# Recognition of spermidine synthase by a designed nanobody

The starting design was a 116-residue nanobody directed against a spermidine synthase from Actinomycetes.

Target sequence: MPAGEVAGQWARIECVPDERGVLLLLDGVESSYLDALDAAHLEFEYMQQFAAVVDAVFPAGAGLRALHLGGGGCALARAWDATRPSSSQLVIEYDGVLAQQVRHWFALPRAPRLRIRHAEARAALAGNAGQWDVIVRDVFVGRQVPPHLRTSQFYALVRARLAAGGVFLANLADGPPLSEARREVATAFSQLPDLALISFPAVFSQRRFSNLVLASAPGVDWATTDLARRLTRLPLPATFLSGTKLAEFAAGHAPFMDPPSPTGQPAA

Starting nanobody: EVQLVESGGGLVQPGRSLTLSCAASGFTFSSAIMGWYRQAPGKQRELVAAILDERTLYADSVKGRFTISRDNAKNSIYLQMNSLRPEDTALYYCAAESIPLGREYWGQGTQVTVSS

Backbone model:
Amino acid sequence: MPAGEVAGQWARIECVPDERGVLLLLDGVESSYLDALDAAHLEFEYMQQFAAVVDAVFPAGAGLRALHLGGGGCALARAWDATRPSSSQLVIEYDGVLAQQVRHWFALPRAPRLRIRHAEARAALAGNAGQWDVIVRDVFVGRQVPPHLRTSQFYALVRARLAAGGVFLANLADGPPLSEARREVATAFSQLPDLALISFPAVFSQRRFSNLVLASAPGVDWATTDLARRLTRLPLPATFLSGTKLAEFAAGHAPFMDPPSPTGQPAA
Amino acid sequence: EVQLVESGGGLVQPGRSLTLSCAASGFTFSSAIMGWYRQAPGKQRELVAAILDERTLYADSVKGRFTISRDNAKNSIYLQMNSLRPEDTALYYCAAESIPLGREYWGQGTQVTVSS
Repeated sequence: MPAGEVAGQWARIECVPDERGVLLLLDGVESSYLDALDAAHLEFEYMQQFAAVVDAVFPAGAGLRALHLGGGGCALARAWDATRPSSSQLVIEYDGVLAQQVRHWFALPRAPRLRIRHAEARAALAGNAGQWDVIVRDVFVGRQVPPHLRTSQFYALVRARLAAGGVFLANLADGPPLSEARREVATAFSQLPDLALISFPAVFSQRRFSNLVLASAPGVDWATTDLARRLTRLPLPATFLSGTKLAEFAAGHAPFMDPPSPTGQPAA
Repeated sequence: EVQLVESGGGLVQPGRSLTLSCAASGFTFSSAIMGWYRQAPGKQRELVAAILDERTLYADSVKGRFTISRDNAKNSIYLQMNSLRPEDTALYYCAAESIPLGREYWGQGTQVTVSS
């Protein structure tokens, strides 16, 4: 099992083995887990929820062209390579040291199946002309999504880069009174259709802090999919808001917007 | 190894105050959700208070009487319990939850008994 520590560009990077896999820590924060015995295993609750959404939208085993904005240790990309072997995974990592080091520590699929690029997430999204079946945003600085990765203009880029039938997924973190989550949902509504917000019942009743997963899949009526069944069967059962309930959740909140550029043009 | 050690419990009269402390080790304290739970005889464990960064959350039964705080330099959380009532009698647990793992860690508990 790999073990060690390196100084990243933006964080101290640690690799800590246990009996079954490896925990990746960034500045002491648990950021990814890679199961050495089962490449398809996802330890993190929100990653299990990401997989449940994809499995509710796409046929079992169907190959996917996936763009991962963040997700450091490549655990989700590795899992999807294993469960969907005709897939293509591109991981965008802001820390260039981490982007290099994950291949030294982890047995990741090689290019072209899983590619890792050192780049800023929004710039990479804007610069990749391809049409993606899945786009995942899993980027935090501390406990906060970087402001430029949660604006209406960011979501417009997401819309432009999704293939027909494509799915967008985002990891959020919030707690009572859920002001950040409510406002980000309002922002997503400005650009993306058919939203679902996934978390635990206690989070929605404002009794718990946690991650939340935001999903969009054009043409999908989440209530008619098997998403609810998939979420209730997870190790920690989850639920979701969609339709009218999600609109009410976000009601009265103004979208996040890019700041005005120095020339008065919107940031791209 | 994660360790959570509670202290400060005891027997107190109704209307009095008590401060609980919890010292934490073995994880990144400043990034964890920290909380106090309690379990009275014959009841299920319930959340009393939780803290993440500067944001706090209280059970309705304790709002206005209890205050949770954290000191990242000492890797500690505290529960200031004012205007104690007999129904506050319980075993009080310190807890930590790691985001995004969702793993929960628990202390052994400290007994608070409110009785005349």

All structures and binding changes described here were predicted by a computational model, and none was measured. Numbering runs sequentially along each chain, without an antibody scheme.

The nanobody's I33, A50, L52, R55 and L57 gathered around target F209, a loop residue. Salt bridges joined binder D53, R55, E97 and R103 to target R143, D174, R208 and E43, respectively. In CDR3, P100 and L101 rested against target F44. This design was the first reference, the running best against which substitutions were compared.

## 1. S31D

With S31D in CDR1, the nanobody came out behind in the prediction. The serine's backbone had hydrogen-bonded to target R143. The variant could not be placed reliably, so its contacts offered no explanation, and serine stayed.

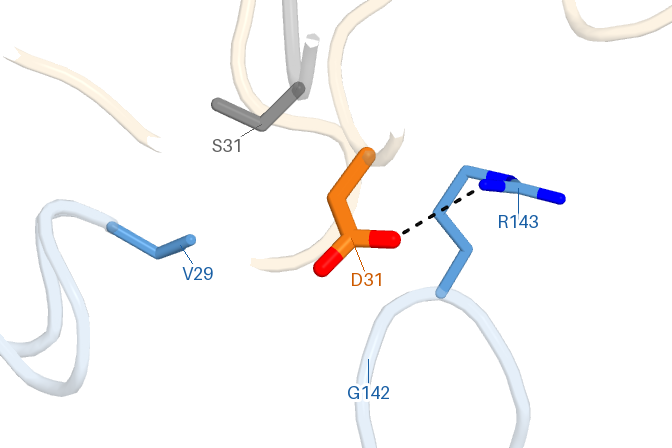
S31D near target V29, G142 and R143, with the old side chain gray, the new one orange and target residues blue. Here and below, any dashes link polar atoms that lie close in one sampled model; the text counts only contacts that most of the models share.

## 2. R55H

The CDR2 substitution R55H was predicted to impair binding. Arginine had formed a salt bridge with target D174 and leaned on target F209. No dependable pose emerged for the variant, but a shorter, mostly neutral histidine would probably struggle to keep that bridge. Arginine was retained.

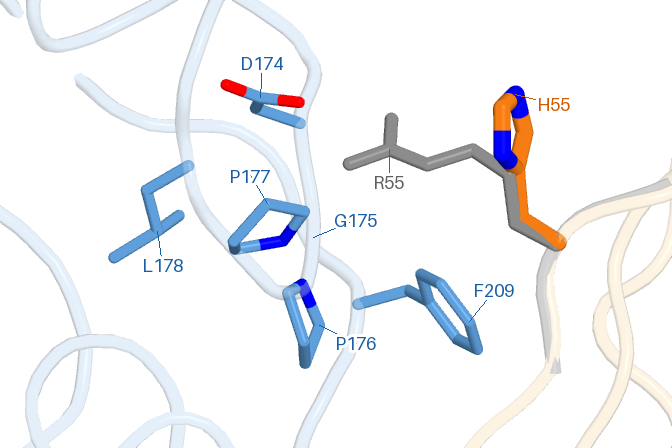
R55H overlaid on the reference pose, near target D174, P176 and F209.

## 3. P100N

P100N, in CDR3, outperformed the reference by a wide margin in silico. Proline had lain against target F44 and Y46. Asparagine preserved those contacts and added hydrogen bonds with target E30 and N211, plus a backbone-to-backbone bond with target E45. Neighboring binder L101 also gained contact with target L23 and E43.

Unlike proline, asparagine has a backbone NH and a side-chain amide, which probably let the loop satisfy polar groups around the aromatic rings. This variant became the reference.

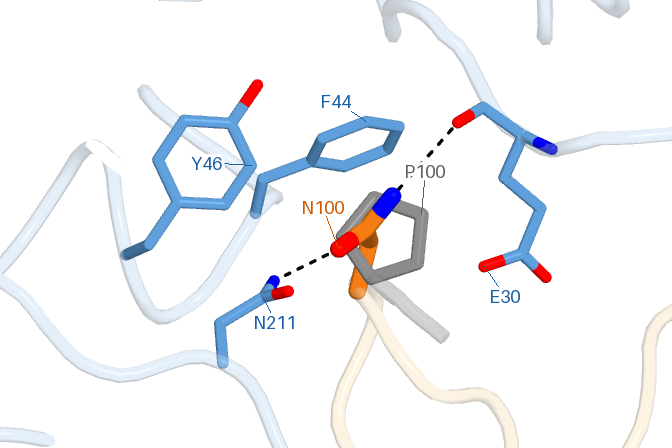
P100N among target E30, F44, Y46 and N211.

## 4. R55I and L101W

Together, R55I in CDR2 and L101W in CDR3 underperformed in silico. Isoleucine still touched target F209 but lost the bridge to D174. Tryptophan kept leucine's contacts, reached target Y33 and hydrogen-bonded to target E43. Meanwhile, binder N100 lost its backbone bonds to target E30 and E45, as did binder S30 to target R143. Either the missing charge or the added bulk could have been responsible, and neither substitution was kept.

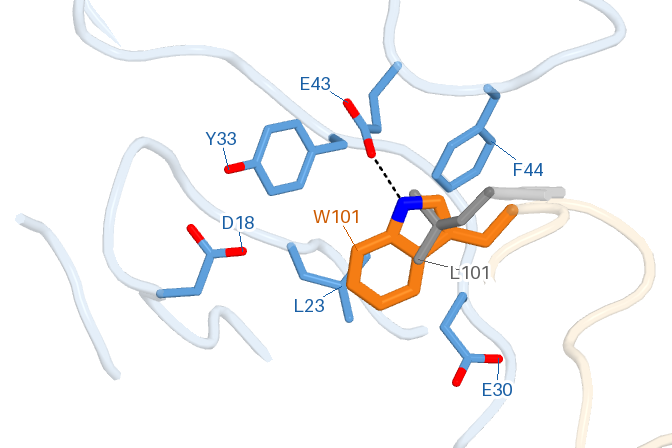
L101W beside target L23, E30, Y33, E43 and F44.

## 5. S31H and I99Y

Pairing S31H in CDR1 with I99Y in CDR3 left predicted binding about the same. Histidine retained the backbone bond to target R143, bonded to the backbone of target D27 and touched G28 and V29 beside it. Where isoleucine had only grazed the target, tyrosine settled against its S210 and N211 and hydrogen-bonded with its E30 and S210. Binder S30 lost its bond to target R143. The extra contacts brought no net benefit, and the reference stood.

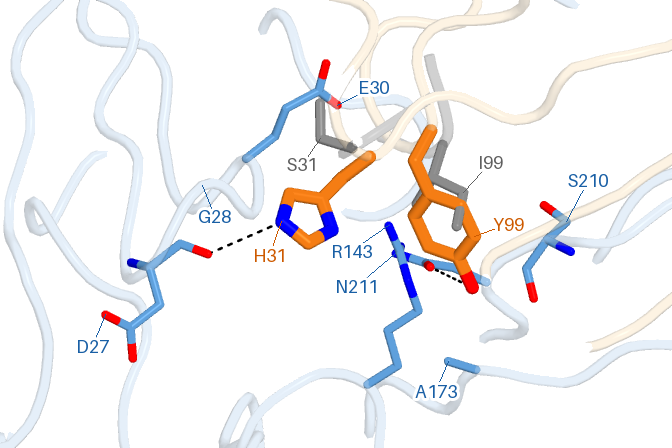
I99Y and S31H with target D27, G28, E30, R143, S210 and N211.

## 6. D53Q and N100L

The combination of D53Q in CDR2 and N100L in CDR3 fell far behind in the prediction and was dropped. Its pose was uncertain. Glutamine lacks the charge that had paired with target R143, and leucine lacks asparagine's hydrogen-bonding amide, so both changes may have contributed.

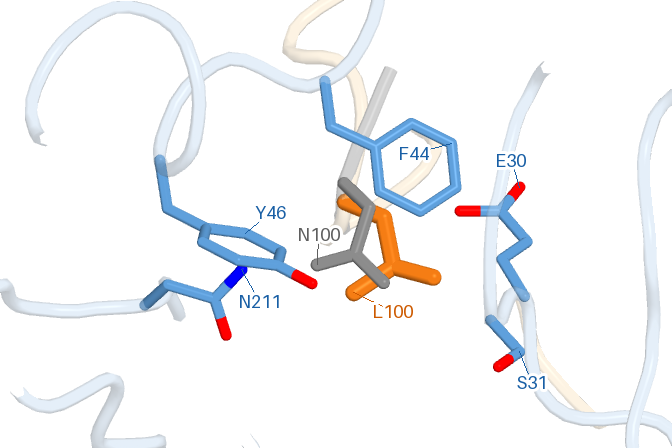
N100L overlaid on the reference pose, near target E30, F44, Y46 and N211.

## 7. L52I and L101H

L52I in CDR2 and L101H in CDR3 together came out roughly level with the reference in the prediction. Isoleucine met target R143 and F209, as leucine had. Histidine stayed against target F44 and hydrogen-bonded to E30, but gave up packing with target L23 and E43. Binder G102 gained a backbone bond to target E45, while binder N100 rearranged its bonding to target E30 and left Y46. Gains and losses may have canceled, and the pair was not adopted.

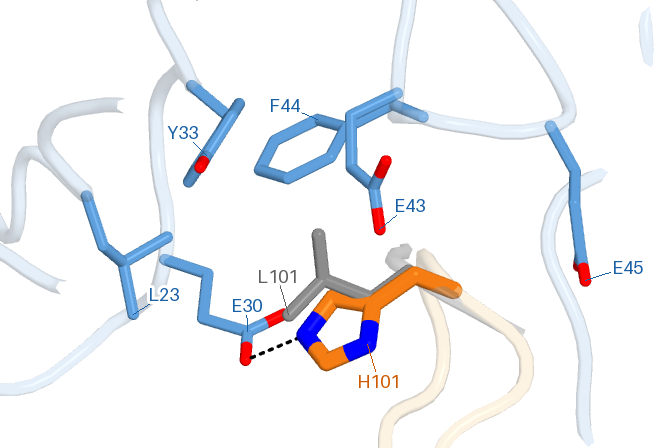
L101H near target L23, E30, E43, F44 and E45.

## 8. L52F

On its own, L52F in CDR2 was predicted to impair binding. The ring touched the same target residues as leucine, R143 and F209, while binder N100 lost its backbone bond to target E30. The larger side chain may have shifted the nanobody's seating. Leucine remained.

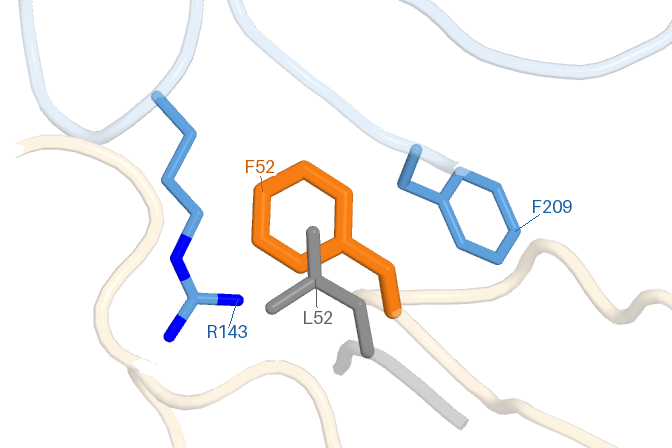
L52F with target R143 and F209.

## 9. N100Y

The CDR3 variant N100Y underperformed the reference in silico. Tyrosine maintained contact with target F44 and Y46 and the backbone bond to E45, but lay against target E30 and N211 without hydrogen-bonding to them. More surface apparently could not replace a compact amide, so asparagine stayed.

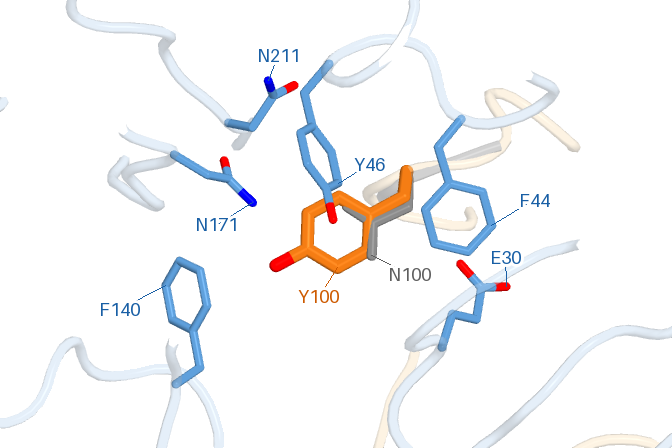
N100Y among target E30, F44, Y46, F140, N171 and N211.

## 10. I33Y

I33Y, in CDR1, came out behind in the prediction and was set aside. Both side chains rested on target F209, and binder D53 gained packing against target R143. These contacts did not explain the decline.

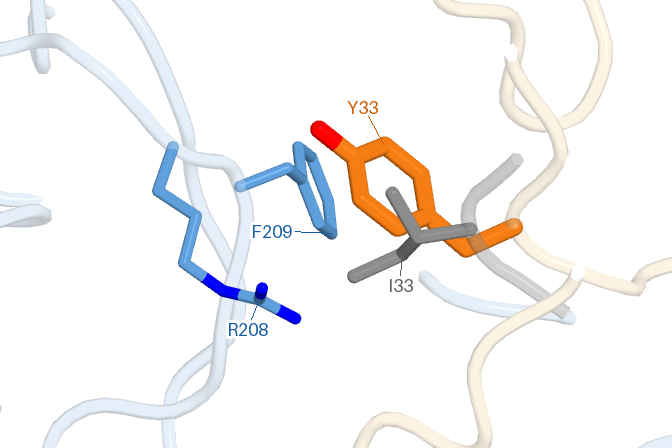
Binder I33Y beside target R208 and F209.

## 11. I99F

Introducing I99F into CDR3 was predicted to improve binding. Isoleucine had scarcely reached the target, whereas phenylalanine nestled against its A173, F209, S210 and N211. Binder L57 gained contact with target R208, although binder S30 and S98 lost hydrogen bonds to target R143 and E30, respectively.

The ring probably filled underused space. The similar tyrosine had brought no gain in round 5, but it carried a hydroxyl and was accompanied by S31H. I99F joined P100N in the reference.

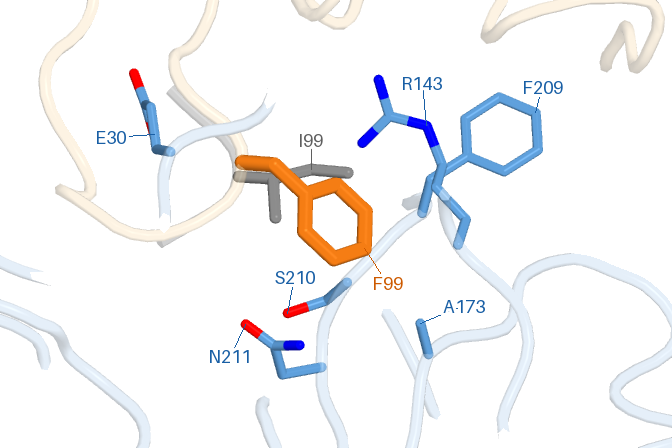
I99F with target A173, F209, S210 and N211.

## 12. D53N and L101F

Combining D53N in CDR2 with L101F in CDR3 was predicted to impair binding severely. Asparagine lost the salt bridge to target R143 and found no lasting partner. Phenylalanine kept leucine's contacts with target L23, E43 and F44, but not E30 or Y33. As in round 6, a large decline accompanied removal of the charge at binder position 53, though neither round isolated that change. Both substitutions were discarded.

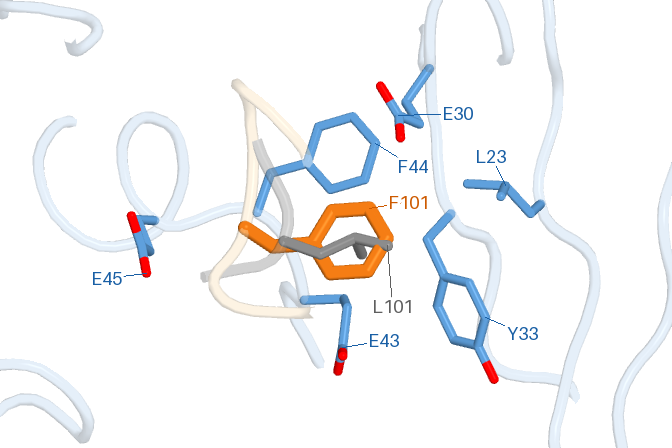
L101F near target L23, E30, Y33, E43 and F44.

## 13. N100K

With N100K in CDR3, the design underperformed in silico. Lysine still lay along target F44 and Y46, but the hydrogen bonds with target E30 and E45 disappeared. Even near these acidic residues, hydrogen-bond geometry seemed to matter more than positive charge. The reference was unchanged.

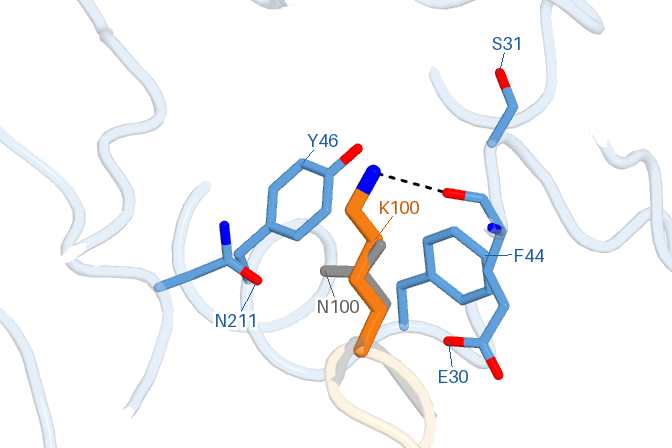
N100K among target E30, F44, Y46 and N211.

## 14. S30L and L101R

S30L in CDR1 and L101R in CDR3 together came out far ahead in the prediction. Serine had merely brushed target R143; leucine bonded to it through the backbone and covered target G28 and V29. Arginine gave up contact with target L23 and E30, remained against Y33, E43 and F44, and formed salt bridges with target D18 and E43. Binder T28 and S31 gained hydrogen bonds with target E30, while binder N100 lost its backbone bond there.

Arginine's long, positively charged side chain plausibly suited this acidic and aromatic patch, but the rearranged CDR1 contacts could also account for the gain. Both substitutions entered the reference.

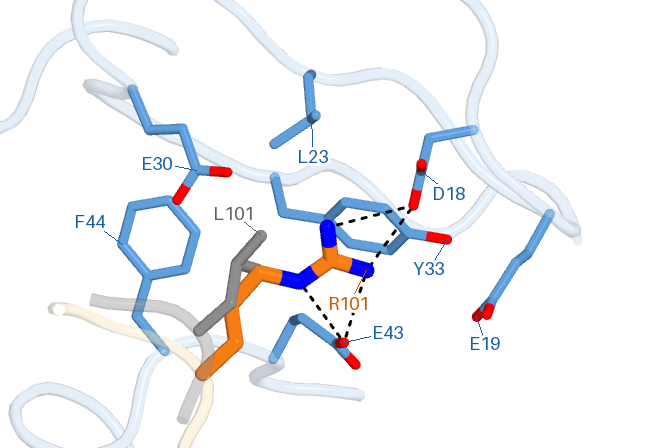
L101R with target D18, E19, Y33, E43 and F44.

## 15. T28K

Predicted binding was essentially unchanged by T28K in CDR1. Threonine had touched and hydrogen-bonded to target E30. Lysine instead lay against target L25 and formed no salt bridge, while binder L30 lost contact with target V29. The exchange appeared even, and threonine was kept.

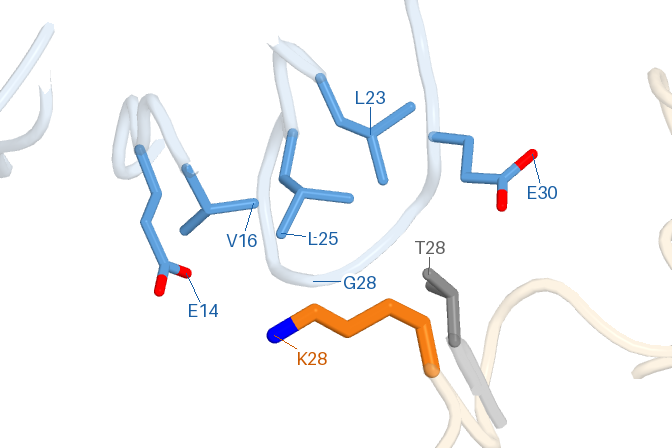
T28K near target E14, L25, G28 and E30.

## The resulting design

The best design came from round 14. It carried S30L, I99F, P100N and L101R, and far outperformed the start in silico, with a confidently predicted interface.

Final nanobody: EVQLVESGGGLVQPGRSLTLSCAASGFTFLSAIMGWYRQAPGKQRELVAAILDERTLYADSVKGRFTISRDNAKNSIYLQMNSLRPEDTALYYCAAESFNRGREYWGQGTQVTVSS

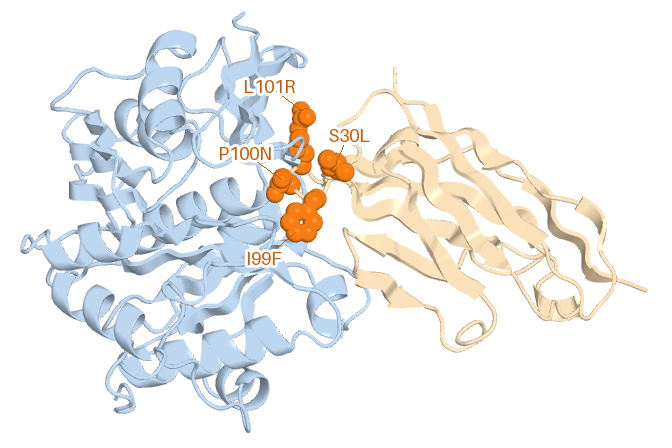
The whole final complex, with the target pale blue, the binder pale orange and side chains that differ from the start as orange spheres.

## What this target wants from a binder

In CDR3, the predictions favored phenylalanine at 99, against target A173 and F209 through N211, and asparagine at 100, hydrogen-bonding beside target F44. Single substitutions supported both. Arginine at 101, facing target D18 and E43, and leucine at 30, over target G28 and V29, were favored as a pair.

Around target F209, the predictions preferred aliphatic side chains at binder positions 33 and 52. They also favored keeping binder R55 opposite target D174 and, on evidence from paired substitutions, binder D53 opposite target R143. Binder E97 and R103 supplied further salt bridges but were never varied.

The predictions argued against aspartate at binder position 31, tyrosine at 33, phenylalanine at 52, and proline, tyrosine or lysine at 100. Tryptophan or phenylalanine at 101 also looked unpromising, though each was tried only alongside the loss of a CDR2 salt bridge.